Side-chain substitutions in an antibody Fv designed against a nuclear transport factor 2 family protein

The target was a nuclear transport factor 2 family protein, or possibly one domain of it. The site addressed by the antibody spanned strands, helices and loops, including the C-terminal tail of the sequence shown.

Target sequence: MTADRARDAEDRYAVADLANAYADALDRRAWDTLDDVFAADLTADYNGEYVLTGRDTVVAMIRSYLDPCGPTQHLLGNHRVTVDGDRAQLTVKMRVHHIGAGDRAALTYECFGWYHAEAVRTADGWRIAVWRQEVTAELGTRELFVGV

Starting antibody Fv: VH: EVQLQQSGPELVQPGASVKISCKTSGYTFTKYTMHWVKQSHGKSLEWIGGINTRKDTTSYKQSFKDKATLTVDKSSSTAYMELNSLTSEDSAVYYCATQNLDYWGQGTLVTVSA VL: DILLTQSPAILSVSPGERVSFSCRASQSVKIFLHWFQQRINGSPRLLIEYAFSRASGIPSRFSGSGSGTDFTLTINSVESEDIADYYCQQSFGRPYTFGSGTKLEIK

Residues are numbered sequentially along each chain, without an antibody numbering scheme. All structures and binding outcomes here were computed, so experiments might tell a different story.

The site had three main parts: a strand and loop segment around target G48 to L52, a helical face bearing T57, A60, M61, S64 and Y65, and the tail from F145 to V148. In the starting design, the heavy chain met target G48 and V51, while the light chain covered target Y50 and L52, the helix and the tail. Each step made a substitution in the best design so far, called the parent, and was compared with it.

1. Light-chain I31L made the antibody far less likely to bind, by the model. In the parent, this CDR-L1 isoleucine rested against A60 and M61 of the target helix, whereas the leucine variant could not be placed reliably on the target. The two side chains share size and hydrophobicity but branch at different carbons, which suggested that shape mattered here. The parent was kept.

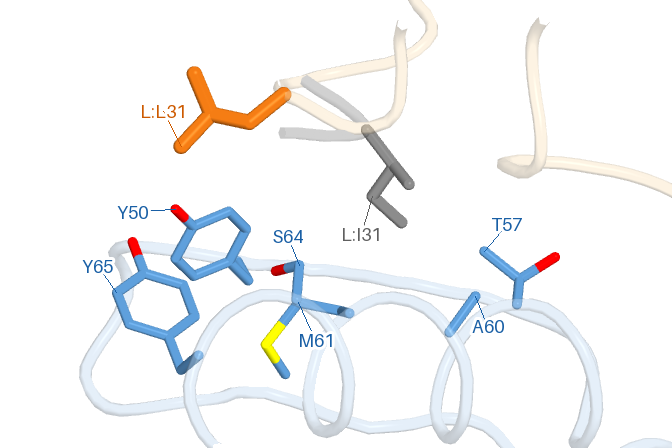
Light-chain I31L near target T57, A60, M61 and S64, with the old side chain in gray, the new one in orange and target residues in blue. These views use one predicted model apiece and draw its polar contacts as dashes; the text goes by what most predictions agree on, which may be fewer bonds.

2. Predicted affinity was much lower with light-chain K30R, and lysine stayed. This CDR-L1 lysine had hydrogen-bonded to the backbone of target S64 and F145 while lying against S64 and Y65, linking the helix to the tail. With arginine, the arrangement of the complex became uncertain. The positive charge was preserved, so the broad guanidinium group may have fitted poorly where a compact amino group had reached both backbones.

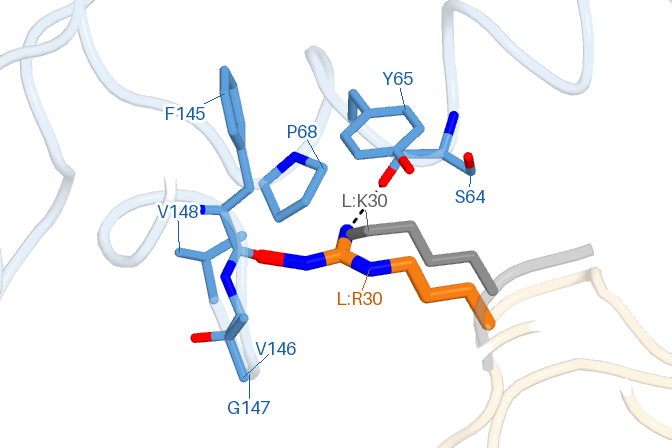
Light-chain K30R beside target S64, Y65 and F145 to V148.

3. Light-chain F92W was predicted to be very harmful and was dropped. The CDR-L3 phenylalanine had leaned on target Y65, and no dependable binding geometry emerged with tryptophan. An aromatic ring is a natural partner for tyrosine, but the larger indole perhaps lacked room.

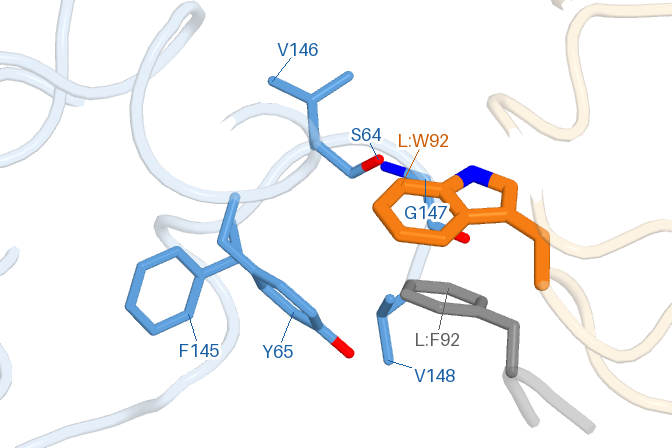
Light-chain F92W with target S64, Y65 and F145 to V148.

4. Heavy-chain N100R was far inferior by the score, leaving the parent unchanged. The CDR-H3 asparagine had formed a hydrogen bond with the backbone of target V51, while arginine only grazed target V51 and T53. Heavy-chain Y32 also lost its packing against target V51, and heavy-chain Q99 lost its hydrogen bond to the target G48 backbone. A short amide suits exposed strand backbone, and replacing it appeared to loosen the neighboring contacts too.

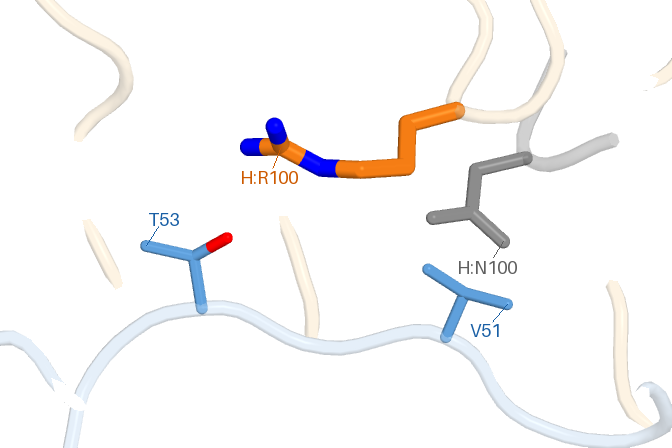
Heavy-chain N100R next to target V51 and T53.

5. Light-chain Y50W was predicted to diminish binding, so tyrosine was retained. This CDR-L2 residue had lain against target L52 and T57. Tryptophan kept those contacts and also reached the target's own Y50. Elsewhere, heavy-chain Q99 gained a hydrogen bond to the target E49 backbone, and light-chain F92 gained contact with target V146. These gains did not explain the decline, and showed that extra contacts need not improve a design.

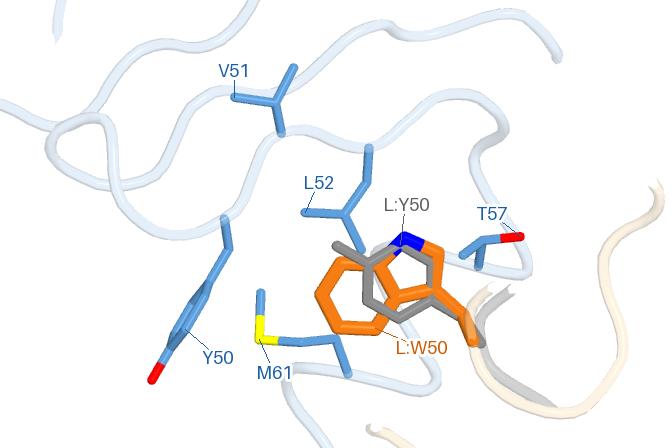
Light-chain Y50W among target Y50, V51, L52, T57 and M61.

6. Light-chain Y96H was predicted to boost binding, and the variant became the parent. Neither tyrosine nor histidine at this CDR-L3 position touched the target consistently, so direct contacts offered no explanation. This part of the loop commonly lies where the heavy and light chains meet, and a smaller ring might have adjusted how their loops sat together, although that was conjecture.

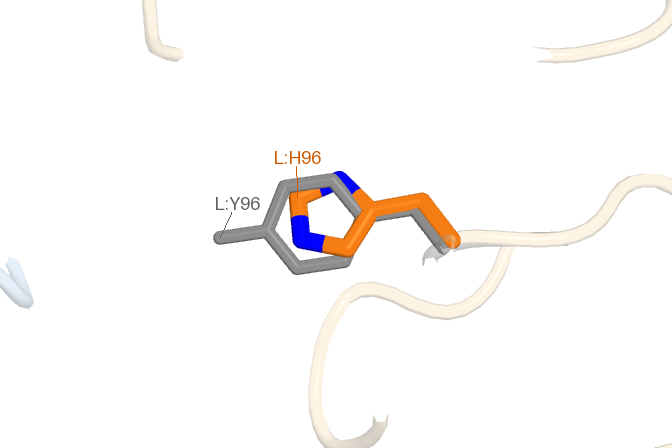
Light-chain Y96H, with no target residue near enough to be drawn.

7. With light-chain Y50R, predicted affinity fell far below that of the new parent, which was kept. The tyrosine ring had covered target L52 and T57, but the arginine variant had no trustworthy placement. A flexible, charged side chain was probably a poor match for the nonpolar surface offered by a leucine and a threonine methyl group.

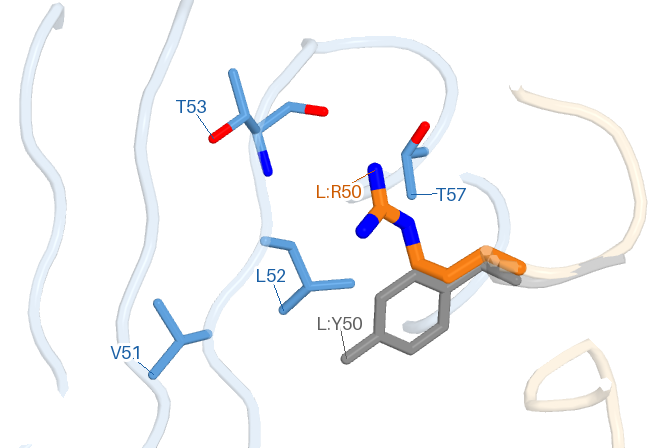
Light-chain Y50R, overlaid on the earlier design's pose, with target V51, L52, T53 and T57.

8. The model rated light-chain F52L much less likely to bind, and it was discarded. The CDR-L2 phenylalanine had sat over T57 and A60 of the target helix, and with leucine the model could not settle on a complex. Small side chains leave a shallow helical surface that a flat ring can cover well, so hydrophobicity alone seemed insufficient.

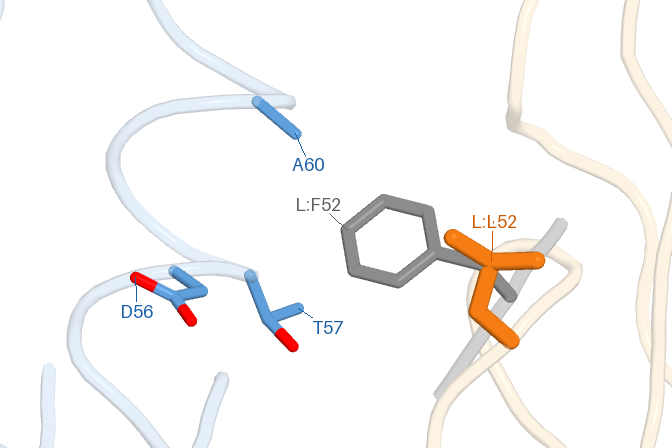
Light-chain F52L alongside target D56, T57 and A60.

9. Light-chain S53V was predicted to diminish binding sharply and was not adopted. This CDR-L2 serine had hydrogen-bonded to target T57 in the starting design but only brushed it in the current parent. Valine left the binding mode unresolved. So light a contact hardly accounted for so large a loss, though a branched, nonpolar side chain may have crowded the loop or suited a polar edge poorly.

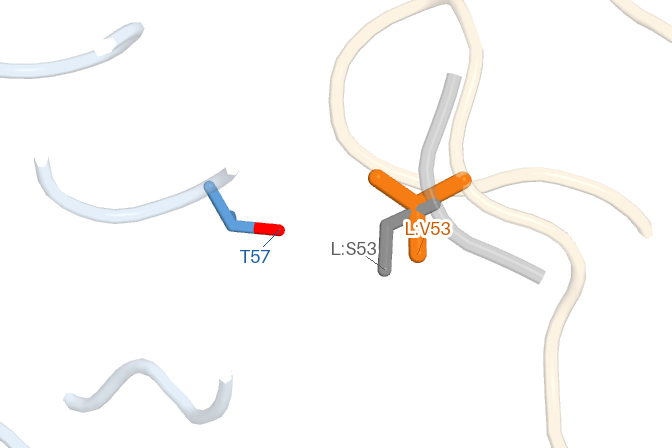
Light-chain S53V close to target T57.

10. Predicted affinity was far lower for heavy-chain N100I, so asparagine remained. Isoleucine has no side-chain group that could replace the hydrogen bond to the target V51 backbone, and the variant yielded no reliable complex. Together with step 4, this suggested a need for a short polar group that neither a long cation nor a hydrocarbon could meet.

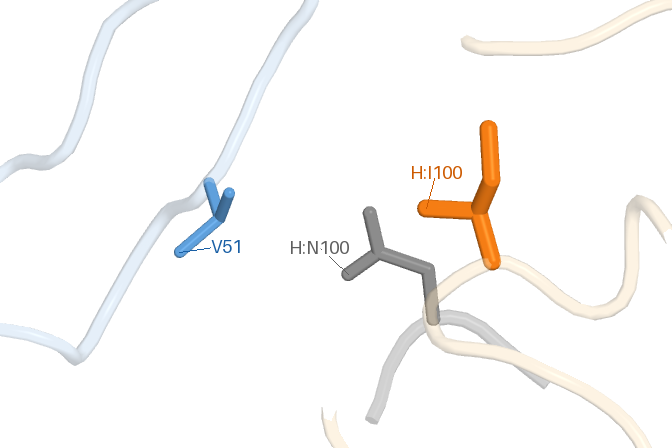
Heavy-chain N100I beside target V51.

11. Heavy-chain T30S was predicted to be helpful and joined light-chain Y96H in the parent. This CDR-H1 position made no persistent contact with the target before or after the substitution. Removing a methyl group while keeping the hydroxyl may have altered the loop's preferred shape, but the contacts at this position left the gain unexplained.

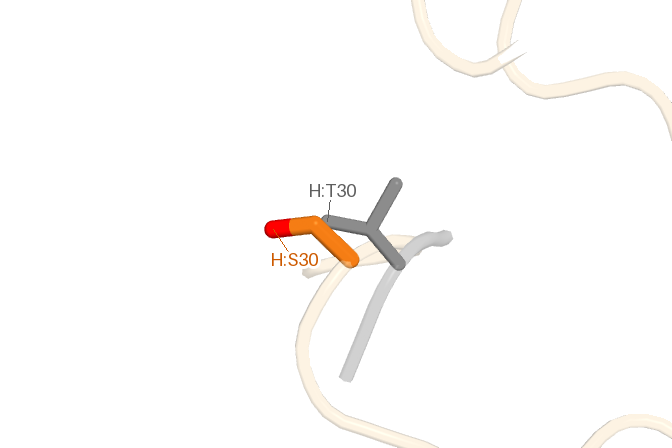
Heavy-chain T30S, with no target residue within drawing distance.

12. Heavy-chain Y32F was predicted to be harmless, scoring about level with the parent, and was not carried forward. Both rings at this CDR-H1 position packed against target V51. Since the substitution removed only the hydroxyl, the useful part of the tyrosine was probably its ring, a suitable partner for a nonpolar valine.

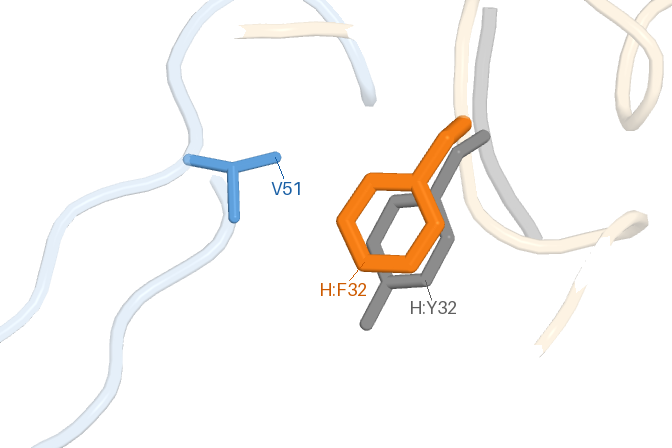
Heavy-chain Y32F next to target V51.

13. By the score, light-chain F52A was greatly inferior, and phenylalanine was kept. Alanine removed the ring that had covered target T57 and A60, and the antibody's position on the target became doubtful. Neither a medium nor a small aliphatic side chain had replaced phenylalanine, which supported the inference that its particular shape mattered.

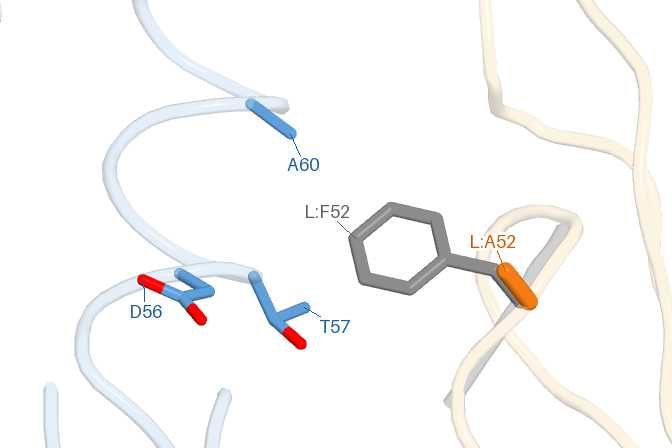
Light-chain F52A with target D56, T57 and A60.

14. Light-chain S53N left predicted affinity essentially unchanged, so the parent kept serine. Where serine had made only glancing contact with target T57, asparagine packed against it and hydrogen-bonded to the target T53 backbone. The cost of stripping water from the amide may have offset these gains. Set beside valine in step 9, the result suggested that this position accepted small polar residues.

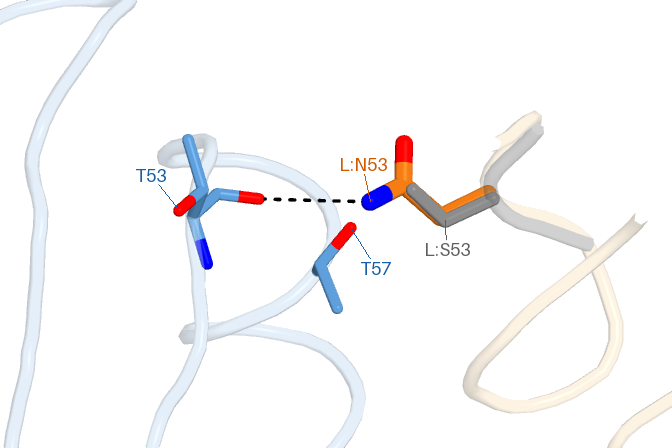
Light-chain S53N near target T53 and T57.

15. Light-chain I31L, now made in the parent carrying light-chain Y96H and heavy-chain T30S, was again predicted to be very harmful and was dropped. Isoleucine still lay against target A60 and M61, and leucine again gave no dependable structure for the complex. The same result in two backgrounds strengthened the case that isoleucine's branching suited this spot.

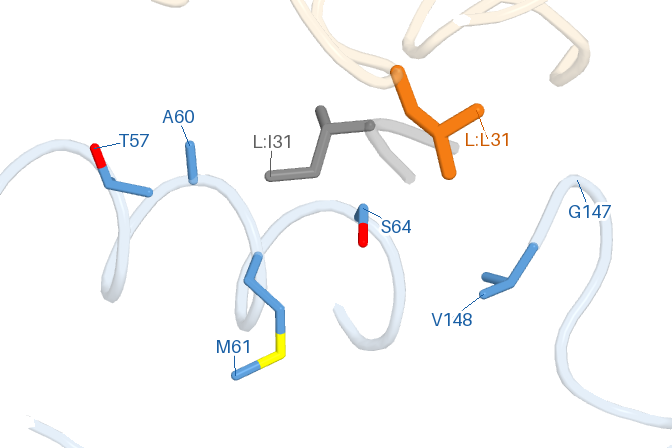
Light-chain I31L with target A60, M61, S64, G147 and V148.

16. Light-chain Y50L made binding far less likely, by the model, and the parent stood. In this parent, the tyrosine hydrogen-bonded to the target V51 backbone as well as contacting target L52 and T57. Leucine offered neither ring nor hydroxyl, and its variant could not be positioned with confidence. With tryptophan and arginine also disfavored, the position seemed to need tyrosine's combination of a single ring and a polar tip.

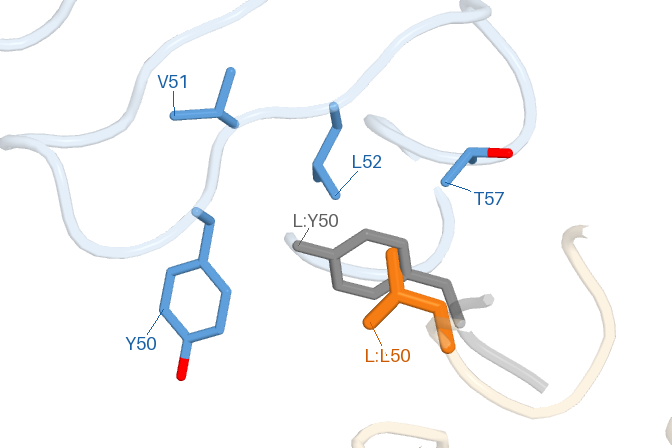
Light-chain Y50L among target Y50, V51, L52 and T57.

17. Light-chain F52Y was predicted to diminish binding greatly and was set aside. Tyrosine preserved the ring that had rested on target T57 and A60, yet the modelled complex was unreliable. The added hydroxyl may have been crowded, or buried without a partner. Along with leucine and alanine, it pointed to a preference for a flat, wholly nonpolar ring.

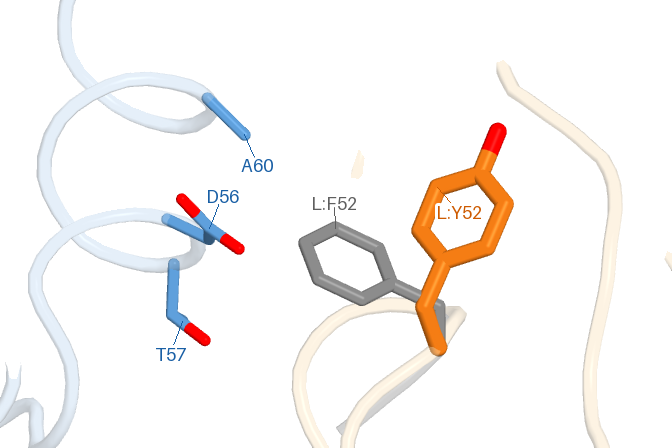
Light-chain F52Y, superimposed on the earlier design's pose, with target D56, T57 and A60.

The best design overall was heavy-chain T30S/light-chain Y96H, with this sequence: VH: EVQLQQSGPELVQPGASVKISCKTSGYTFSKYTMHWVKQSHGKSLEWIGGINTRKDTTSYKQSFKDKATLTVDKSSSTAYMELNSLTSEDSAVYYCATQNLDYWGQGTLVTVSA VL: DILLTQSPAILSVSPGERVSFSCRASQSVKIFLHWFQQRINGSPRLLIEYAFSRASGIPSRFSGSGSGTDFTLTINSVESEDIADYYCQQSFGRPHTFGSGTKLEIK

Its predicted affinity was far higher than that of the starting design, and its interface was modelled with confidence. Most starting contacts persisted, although light-chain S53 no longer hydrogen-bonded to target T57. Light-chain Y50 had gained its bond to the target V51 backbone, and light-chain K30 also packed against target F145. In CDR-H2, heavy-chain K55 now hydrogen-bonded to target N47, and heavy-chain R54 formed a salt bridge with target D45 while lying near the like charge of target R132. Neither substituted residue made steady contact with the target, so their benefit was presumably indirect.

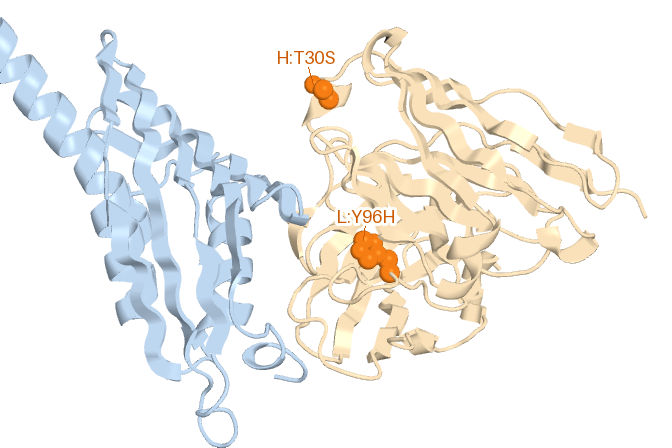
The whole final complex, with the target in pale blue, the antibody in pale orange, and the side chains of heavy-chain S30 and light-chain H96 as orange spheres.

Against the target helix, the predictions favored closely fitted nonpolar side chains: light-chain I31 on target A60 and M61, light-chain F52 on target T57 and A60, and light-chain F92 on target Y65. They favored specific polar groups where the target exposed its backbone, with lysine at light-chain 30 linking helix and tail, and asparagine at heavy-chain 100 meeting target V51. Tyrosine at light-chain 50 served both purposes. Light-chain S28 and F32 and heavy-chain R54, K55 and Q99 also formed part of the interface, but were never varied.

The predictions allowed tyrosine or phenylalanine at heavy-chain 32, and serine or asparagine, but not valine, at light-chain 53. At the closely fitted positions, they disfavored even conservative substitutions that moved a branch, enlarged or removed a ring, added a hydroxyl or exchanged lysine for arginine. What they favored was keeping those contacts intact, with histidine at light-chain 96 and serine at heavy-chain 30 in the supporting loops.